# Fitting a minibinder to the sheet and helix of a Nudix hydrolase

The surface this binder covers spans several β-strands, a neighboring helix bearing two tryptophans, and a turn rich in aspartate. It belongs to a Nudix hydrolase domain-containing protein from Methyloceanibacter, and the binder is a helical miniprotein of 88 residues.

Target sequence: MPARVDAWGCEALYTPMAVIDLSAVILYDDQDRILLQHRTDDAPTFPGYWSFFGGGVEPGETLEEAAVREAYEELSYALKAPCHWLSQRFSNAGRAYAQHIFLEPYDGAELILGEGQAMKWFAPNETGVLLMSAHARAAVEALDRWLAWASADVTGEGD

Starting binder: MSKRSKRRERKRRRRAFFPKLMRKVNKENRKRGISPFEGQEQVQQLFDALTSGDLSKLSEESTDYLLQFLNEEERIEFLEILEELRRR

This is the structural model for those sequences.
């Protein structure tokens, strides 16, 4: 039985062609909310989906430089210390992608949406009803598990 | 030190844990020109073990692999996180 994506959003890919690199950014705040965009209805991929900010890596850019550029273009937000957390392989419309996801704690600076229909902060229990790709959903669910683990009481109250 | 203060310190340490580890792994991979996918399975095993409370999800080989990126102080912190998991 074929697996579409694993728990980390990676497909078991057969790719007869070059992989297209994407850099994506997830900002998270001190209440463990994450920022997502609602893609426009005419987006070239995943139209109308909730997704991460980001885009294609340009020639001569590192993956991190692309994340920084995209966050500035799409949100007017200057990333300070983006952390490459996860890379996902997936296919869409006959093309193979590698999405490189960077995390950054949000510092409270103003966000100005340049692209997309909307942006919104979501708490962990708020994303389940959103239209999302399988790989984006897997990444969000993994991030929510990490933030929950970090917030958990370690003193043995669950003896 | 109060129980509340100890809990705040553990939470702070845990929130910084994966970003700190990932920066070490990514820096070395970037230096060597190695694929951003290298080491990801080992990090994923650690992540799954910590978040599920099941250390059997993290192999000794993956632990050894991850430790190579850490200095002595960082290794102590890493092992303390694993020990906290064992006590749960």
């Amino acid at each position: 039985m074929p697996a579409r994506v694993d728990a980390w959003g990676c497909e078991a890919l057969y790719t007869p062609m070059a992989v297209i690199d994407l850099s994506a950014v997830i900002l998270y705040d001190d209440q463990d909310r994450i920022l997502l965009q609602h893609r426009t209805d005419d987006a070239p991929t995943f139209p109308g989906y909730w997704s991460f900010f980001g885009g294609g890596v340009e020639p001569g850019e590192t993956l991190e430089e692309a994340a920084v550029r995209e966050a500035y273009e799409e949100l007017s937000y200057a990333l300070k210390a983006p952390c490459h957390w996860l890379s996902q392989r997936f296919s869409n419309a006959g093309r193979a992608y590698a999405q490189h996801i960077f995390l950054e704690p949000y510092d409270g600076a103003e966000l100005i949406l340049g692209e997309g229909q909307a942006m919104k902060w979501f708490a962990p229990n708020e994303t389940g009803v959103l239209l999302m790709s399988a790989h984006a959903r897997a990444a969000v669910e993994a991030l929510d598990r990490w933030l929950a683990w970090a917030s958990a009481d370690v003193t043995g109250e669950g003896d | 030190m109060s129980k509340r203060s100890k809990r705040r310190e553990r939470k702070r340490r845990r929130r910084a844990f994966f970003p700190k580890l990932m920066r070490k792994v990514n820096k070395e991979n970037r230096k060597r020109g190695i694929s951003p996918f290298e080491g990801q399975e080992q990090v994923q095993q650690l992540f799954d073990a910590l978040t599920s409370g099941d250390l059997s999800k993290l192999s000794e080989e993956s632990t050894d692999y991850l430790l190579q990126f850490l200095n002595e102080e960082e290794r102590i912190e890493f092992l303390e996180i694993l020990e906290e998991l064992r006590r749960r």

Nothing here was measured: all structures and outcomes come from computational prediction. Each design makes one or two substitutions in the best design so far, and they carry forward only if it improves on that binder.

## The first helix and the edge of the sheet

The first design combines R10L and N26L. Binder Arg10 rests against target Val154, while binder Asn26 touches target His84 and hydrogen-bonds to its backbone. The pair is predicted to bind far worse than the start. No reliable binding arrangement emerges, so the contacts cannot show which substitution is responsible.

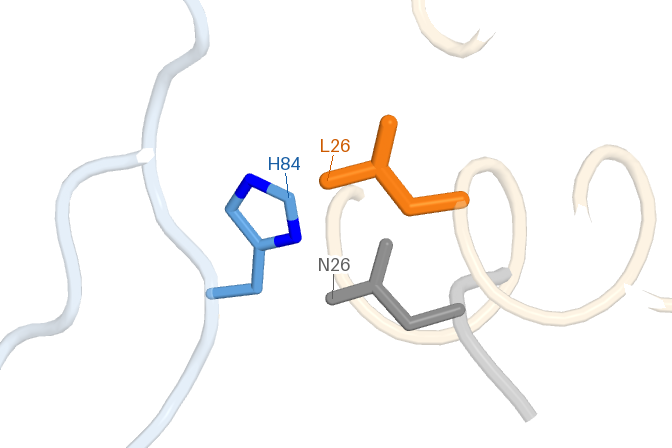
N26L beside target His84, with the old side chain in gray, the new one in orange and the target in blue. Throughout, dashed lines are the polar contacts of just the one model drawn; the discussion ignores those that don't recur across predictions.

P19L replaces a proline in the binder's first helix that touches target Cys83 and Trp146. This design is predicted to bind better and becomes the best design so far. Leu19 keeps both contacts and reaches target Tyr28, while binder Lys11 and Arg12 gain salt bridges to target Asp32 and Asp30, respectively. Some contacts around the binder's second helix are lost. Leucine probably fills this hydrophobic patch more fully, and it suits a helix better than proline does.

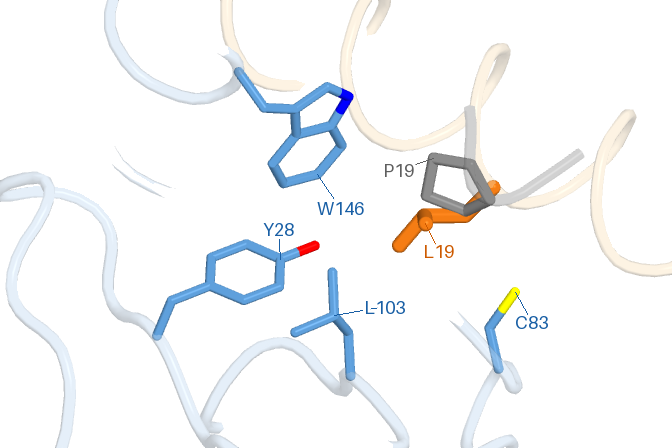
P19L among target Tyr28, Cys83, Leu103 and Trp146.

With Leu19 in place, N26L is tried alone, changing the residue that bonds to the backbone of target His84. It is computed to be strongly unfavorable, and again the binder cannot be placed with confidence. Leucine's side chain cannot form hydrogen bonds, which suggests that this polar link to the strand helps position the helix.

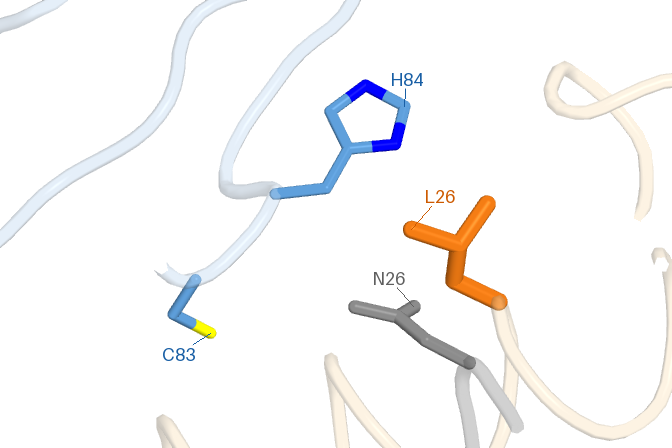
N26L next to target Cys83 and His84.

The next design pairs L19W with F37T. Binder Leu19 contacts target Tyr28, Cys83 and Trp146, and Phe37, in a binder loop, lies across target Ser87, Gln88, Arg89, Ala98 and His100. The result is a much poorer predicted binder. Trp19 trades Trp146 for target Leu103 and Pro105, and Thr37 touches only target His84. Tryptophan may be too bulky, or threonine too small to cover the sheet; the two effects cannot be separated.

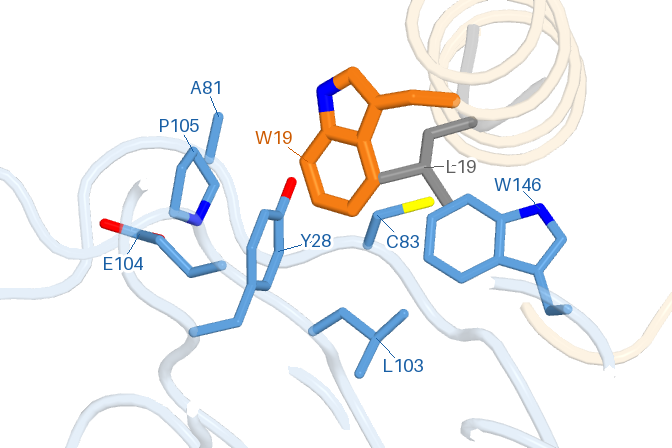
L19W with nearby target residues, including Tyr28, Cys83, Leu103, Pro105 and Trp146.

## The target's helix and the loops beside it

R10I and E84L change residues in the binder's first and fourth helices that both touch target Val154. Together they are predicted to be about neutral, and they are not kept. Neither new side chain makes a lasting contact, so the original contacts with Val154 seem to contribute little.

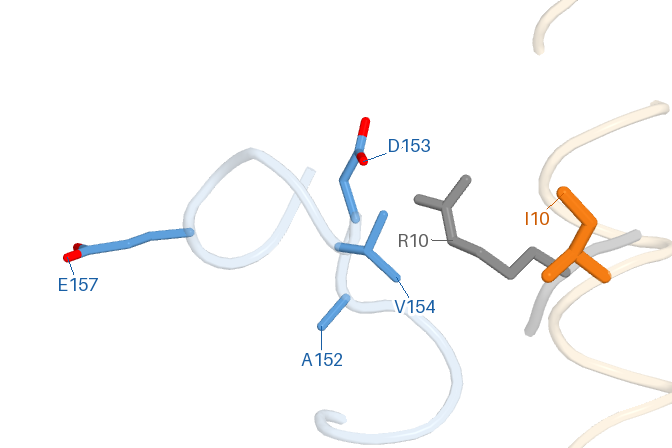
R10I near target Ala152, Asp153, Val154 and Glu157.

L50W enlarges a residue of the binder's second helix that leans on target Trp149. The design underperforms in silico. Trp50 keeps that contact and adds a hydrogen bond through its own backbone, but binder Arg14 and Lys11 lose their bonds to the backbones of target Trp149 and Asp30. The larger ring may disturb the seating of the first helix.

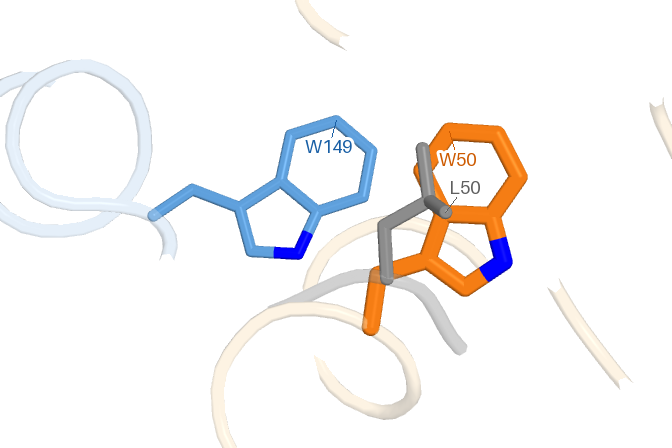
L50W against target Trp149.

R15A and P36G come together. Binder Arg15 forms a salt bridge with target Asp32, bonds to the backbone of Asp29 and touches Tyr28, Trp146 and Ala150; binder Pro36 sits against target Leu63 and His100. The pair is predicted to be strongly deleterious. The binder shifts, with Ala15 retaining only Trp146 and Gly36 just grazing target Leu63 and His84. Losing a charged anchor, loosening the loop, or both could explain it.

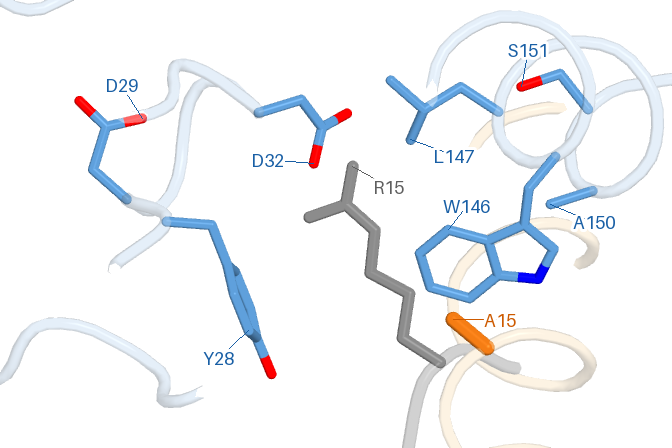
R15A with surrounding target residues, including Tyr28, Asp29, Asp32, Trp146 and Ala150.

Another design combines R14K and Q68K. Binder Arg14 lies against target Trp149 and Ala150, bonding to their backbones and to that of Ala152, while Gln68, in the binder's third helix, has no persistent target contact. The combination is computed to be favorable, and both substitutions join Leu19 in the best design so far.

Lys14 still touches Trp149 and Ala150 but bonds only to Trp149, and Lys68 makes no regular contact either. Binder Arg8 now reaches target Asp30, and binder Arg15 gains a bond to the backbone of target Leu147. The slimmer Lys14 may let the helix settle more comfortably, although neither substitution is tested alone.

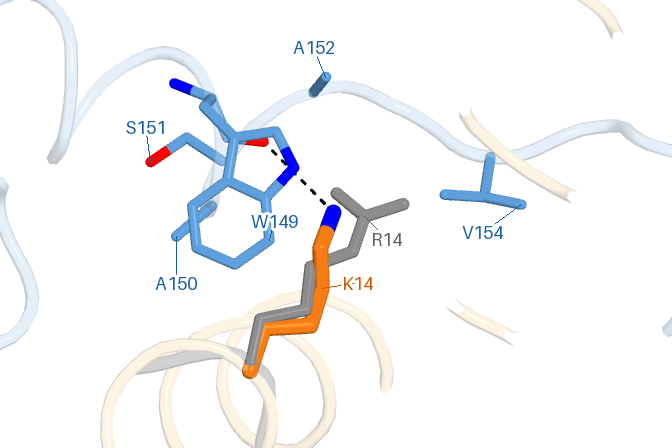
R14K alongside target Trp149, Ala150, Ser151, Ala152 and Val154.

## Around the target's tryptophans

F47I replaces a ring in the binder's second helix that nestles among target Trp85, Ala142 and Trp146. The design is predicted to bind worse. Ile47 only brushes Trp85, probably because the shorter, branched side chain cannot span the same space.

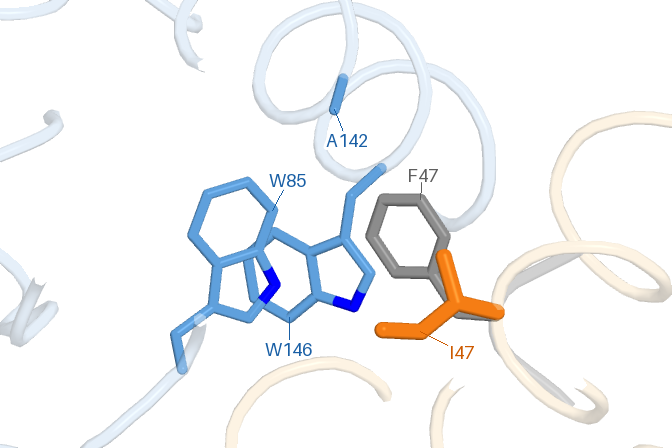
F47I among target Trp85, Ala142 and Trp146.

L50W returns on the updated binder, where Leu50 still contacts target Trp149. It is again computed to be unfavorable. Trp50 maintains the local contact, yet binder Arg8, Lys11 and Arg12 lose close contact with target Asp30. As before, extra bulk here seems to unsettle the first helix.

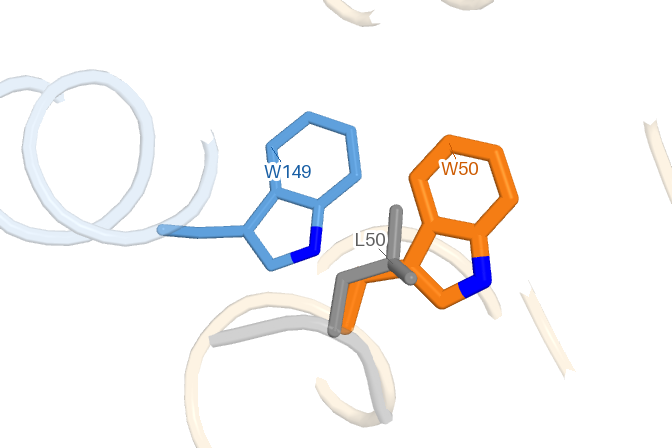
L50W and target Trp149.

F18Y is then combined with L50W. Binder Phe18, in the first helix, touches target Trp146, and binder Leu50 touches target Trp149. This is a poorer predicted binder than the best design so far. Both new rings keep those partners and the backbone of Trp50 bonds to Trp149, but the same contacts with target Asp30 disappear. L50W alone could account for this, leaving the tyrosine's effect unclear.

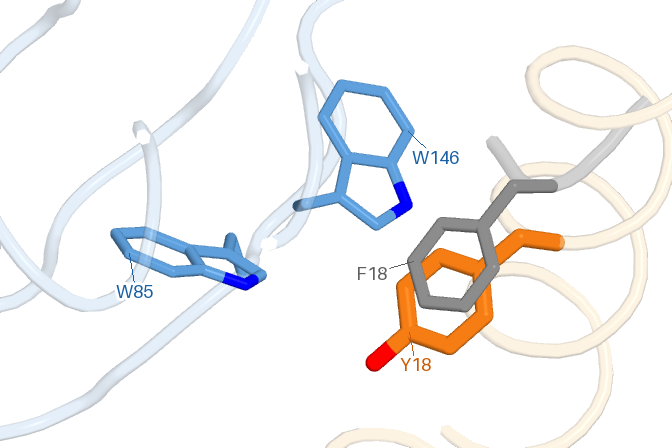
F18Y beside target Trp85 and Trp146.

M22N alters a residue of the binder's first helix that lies on target Cys83 and Trp85. It is predicted to bind far worse. Asn22 gains a hydrogen bond to the backbone of Trp85 but gives up both nonpolar contacts, and several binder contacts with target Asp30 vanish. The new bond apparently cannot make up for methionine's hydrophobic coverage.

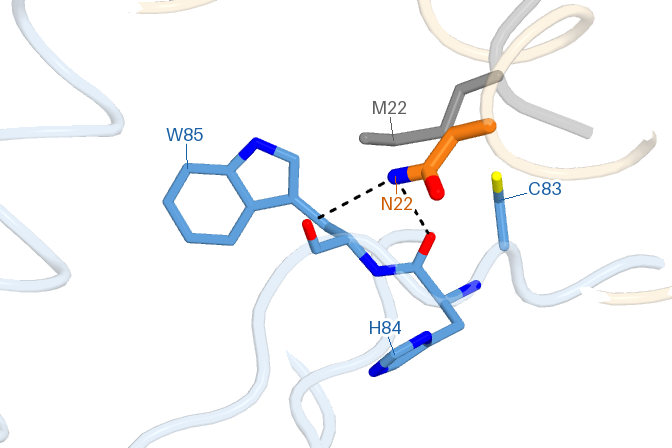
M22N next to target Cys83, His84 and Trp85.

## Along the first helix and at the binder's tail

L19V is paired with R88E. Binder Leu19 touches target Tyr28, Cys83 and Trp146, and the binder's terminal Arg88 bonds to the backbone of target Asp153. The design underperforms in silico by a wide margin. The binder moves, and neither new residue holds a contact. Valine may be too short for the patch, and glutamate may be repelled by Asp153, but their shares are unknown.

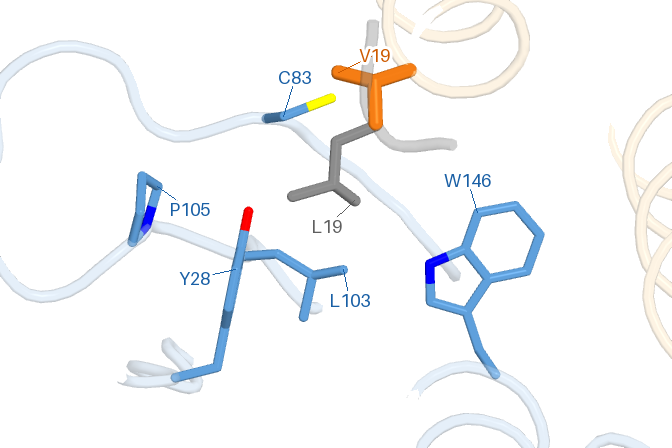
L19V among target Tyr28, Cys83, Leu103, Pro105 and Trp146.

F18L comes with R87V. Binder Phe18 rests on target Trp146, while Arg87, in the binder's fourth helix, has no regular partner on the target. The pair is predicted to be deleterious. Leu18 touches target Trp146 and Trp149, and Val87 skims target Val154, but binder Lys14 loses its bond to Trp149. An aromatic ring at position 18 may seat the helix better, though R87V could also contribute.

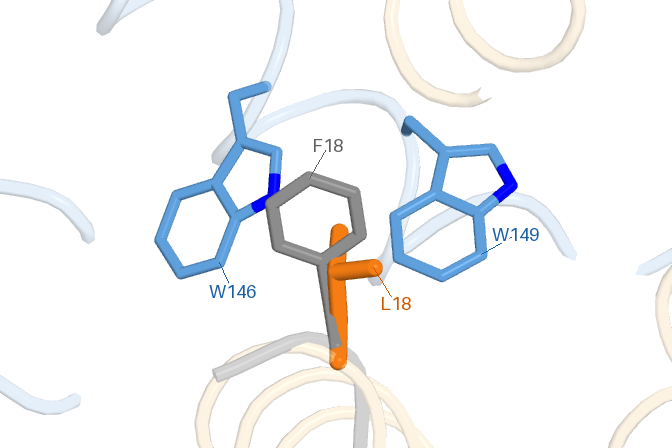
F18L beside target Trp146 and Trp149.

K11M changes a binder lysine that forms a salt bridge with target Asp32, bonds to the backbone of Asp30, and touches Asp30, Ala150 and Ser151. It is computed to be strongly unfavorable. The binder slips, leaving Met11 in faint contact with target Trp146, Ala148 and Ala150, while binder Arg8 and Arg12 let go of Asp30. Methionine is similar in length to lysine, so the missing charged group is the likely cause.

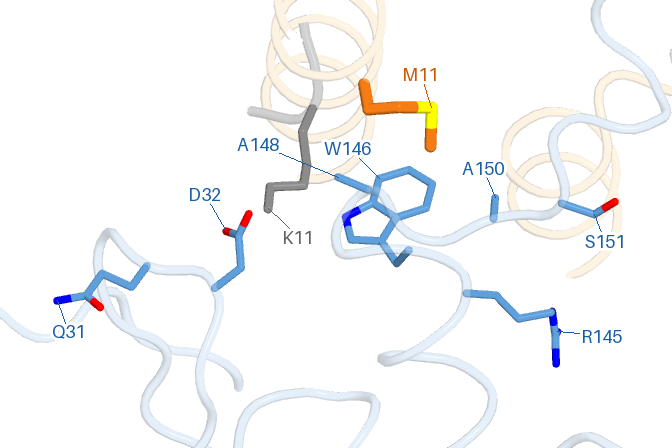
K11M with nearby target residues, including Asp32, Trp146, Ala148, Ala150 and Ser151.

## The whole interface

The best design overall carries P19L, R14K and Q68K. It is predicted to bind far better than the start, and its interface is modelled with confidence.

Final binder: MSKRSKRRERKRRKRAFFLKLMRKVNKENRKRGISPFEGQEQVQQLFDALTSGDLSKLSEESTDYLLKFLNEEERIEFLEILEELRRR

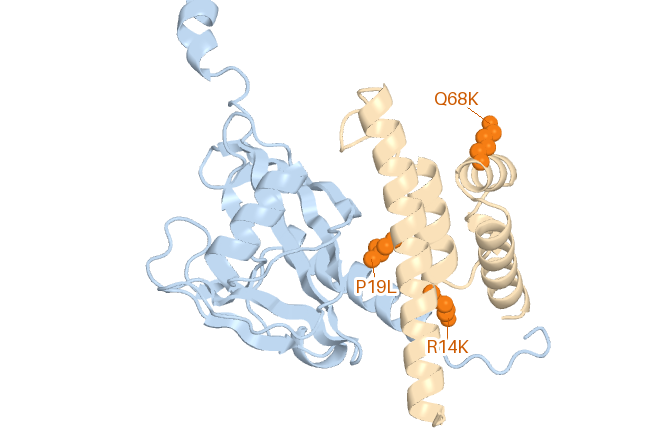
The final complex, with the target in pale blue, the binder in pale orange and the side chains that differ from the start as orange spheres.

The predictions favor a binder whose first helix presents positive charge to the target's Asp30 and Asp32. Lys11 has the clearest support, with Arg12 and Arg15 supplying further salt bridges. Farther along that helix, they favor Asn26 as a hydrogen-bonding partner for the backbone of target His84.

Between these polar anchors, target Tyr28, Cys83, Trp85 and Trp146 appear to want well-fitted hydrophobic side chains: leucine at binder position 19, methionine at 22 and phenylalanine at 47. Binder Phe18 also looks worth keeping, as do Pro36 and Phe37 over the sheet, although these three, like Arg15, are changed only in paired substitutions.

The predictions argue against removing the charge at binder position 11, making 22 polar or 26 nonpolar, shrinking 47, or enlarging Leu50 to tryptophan.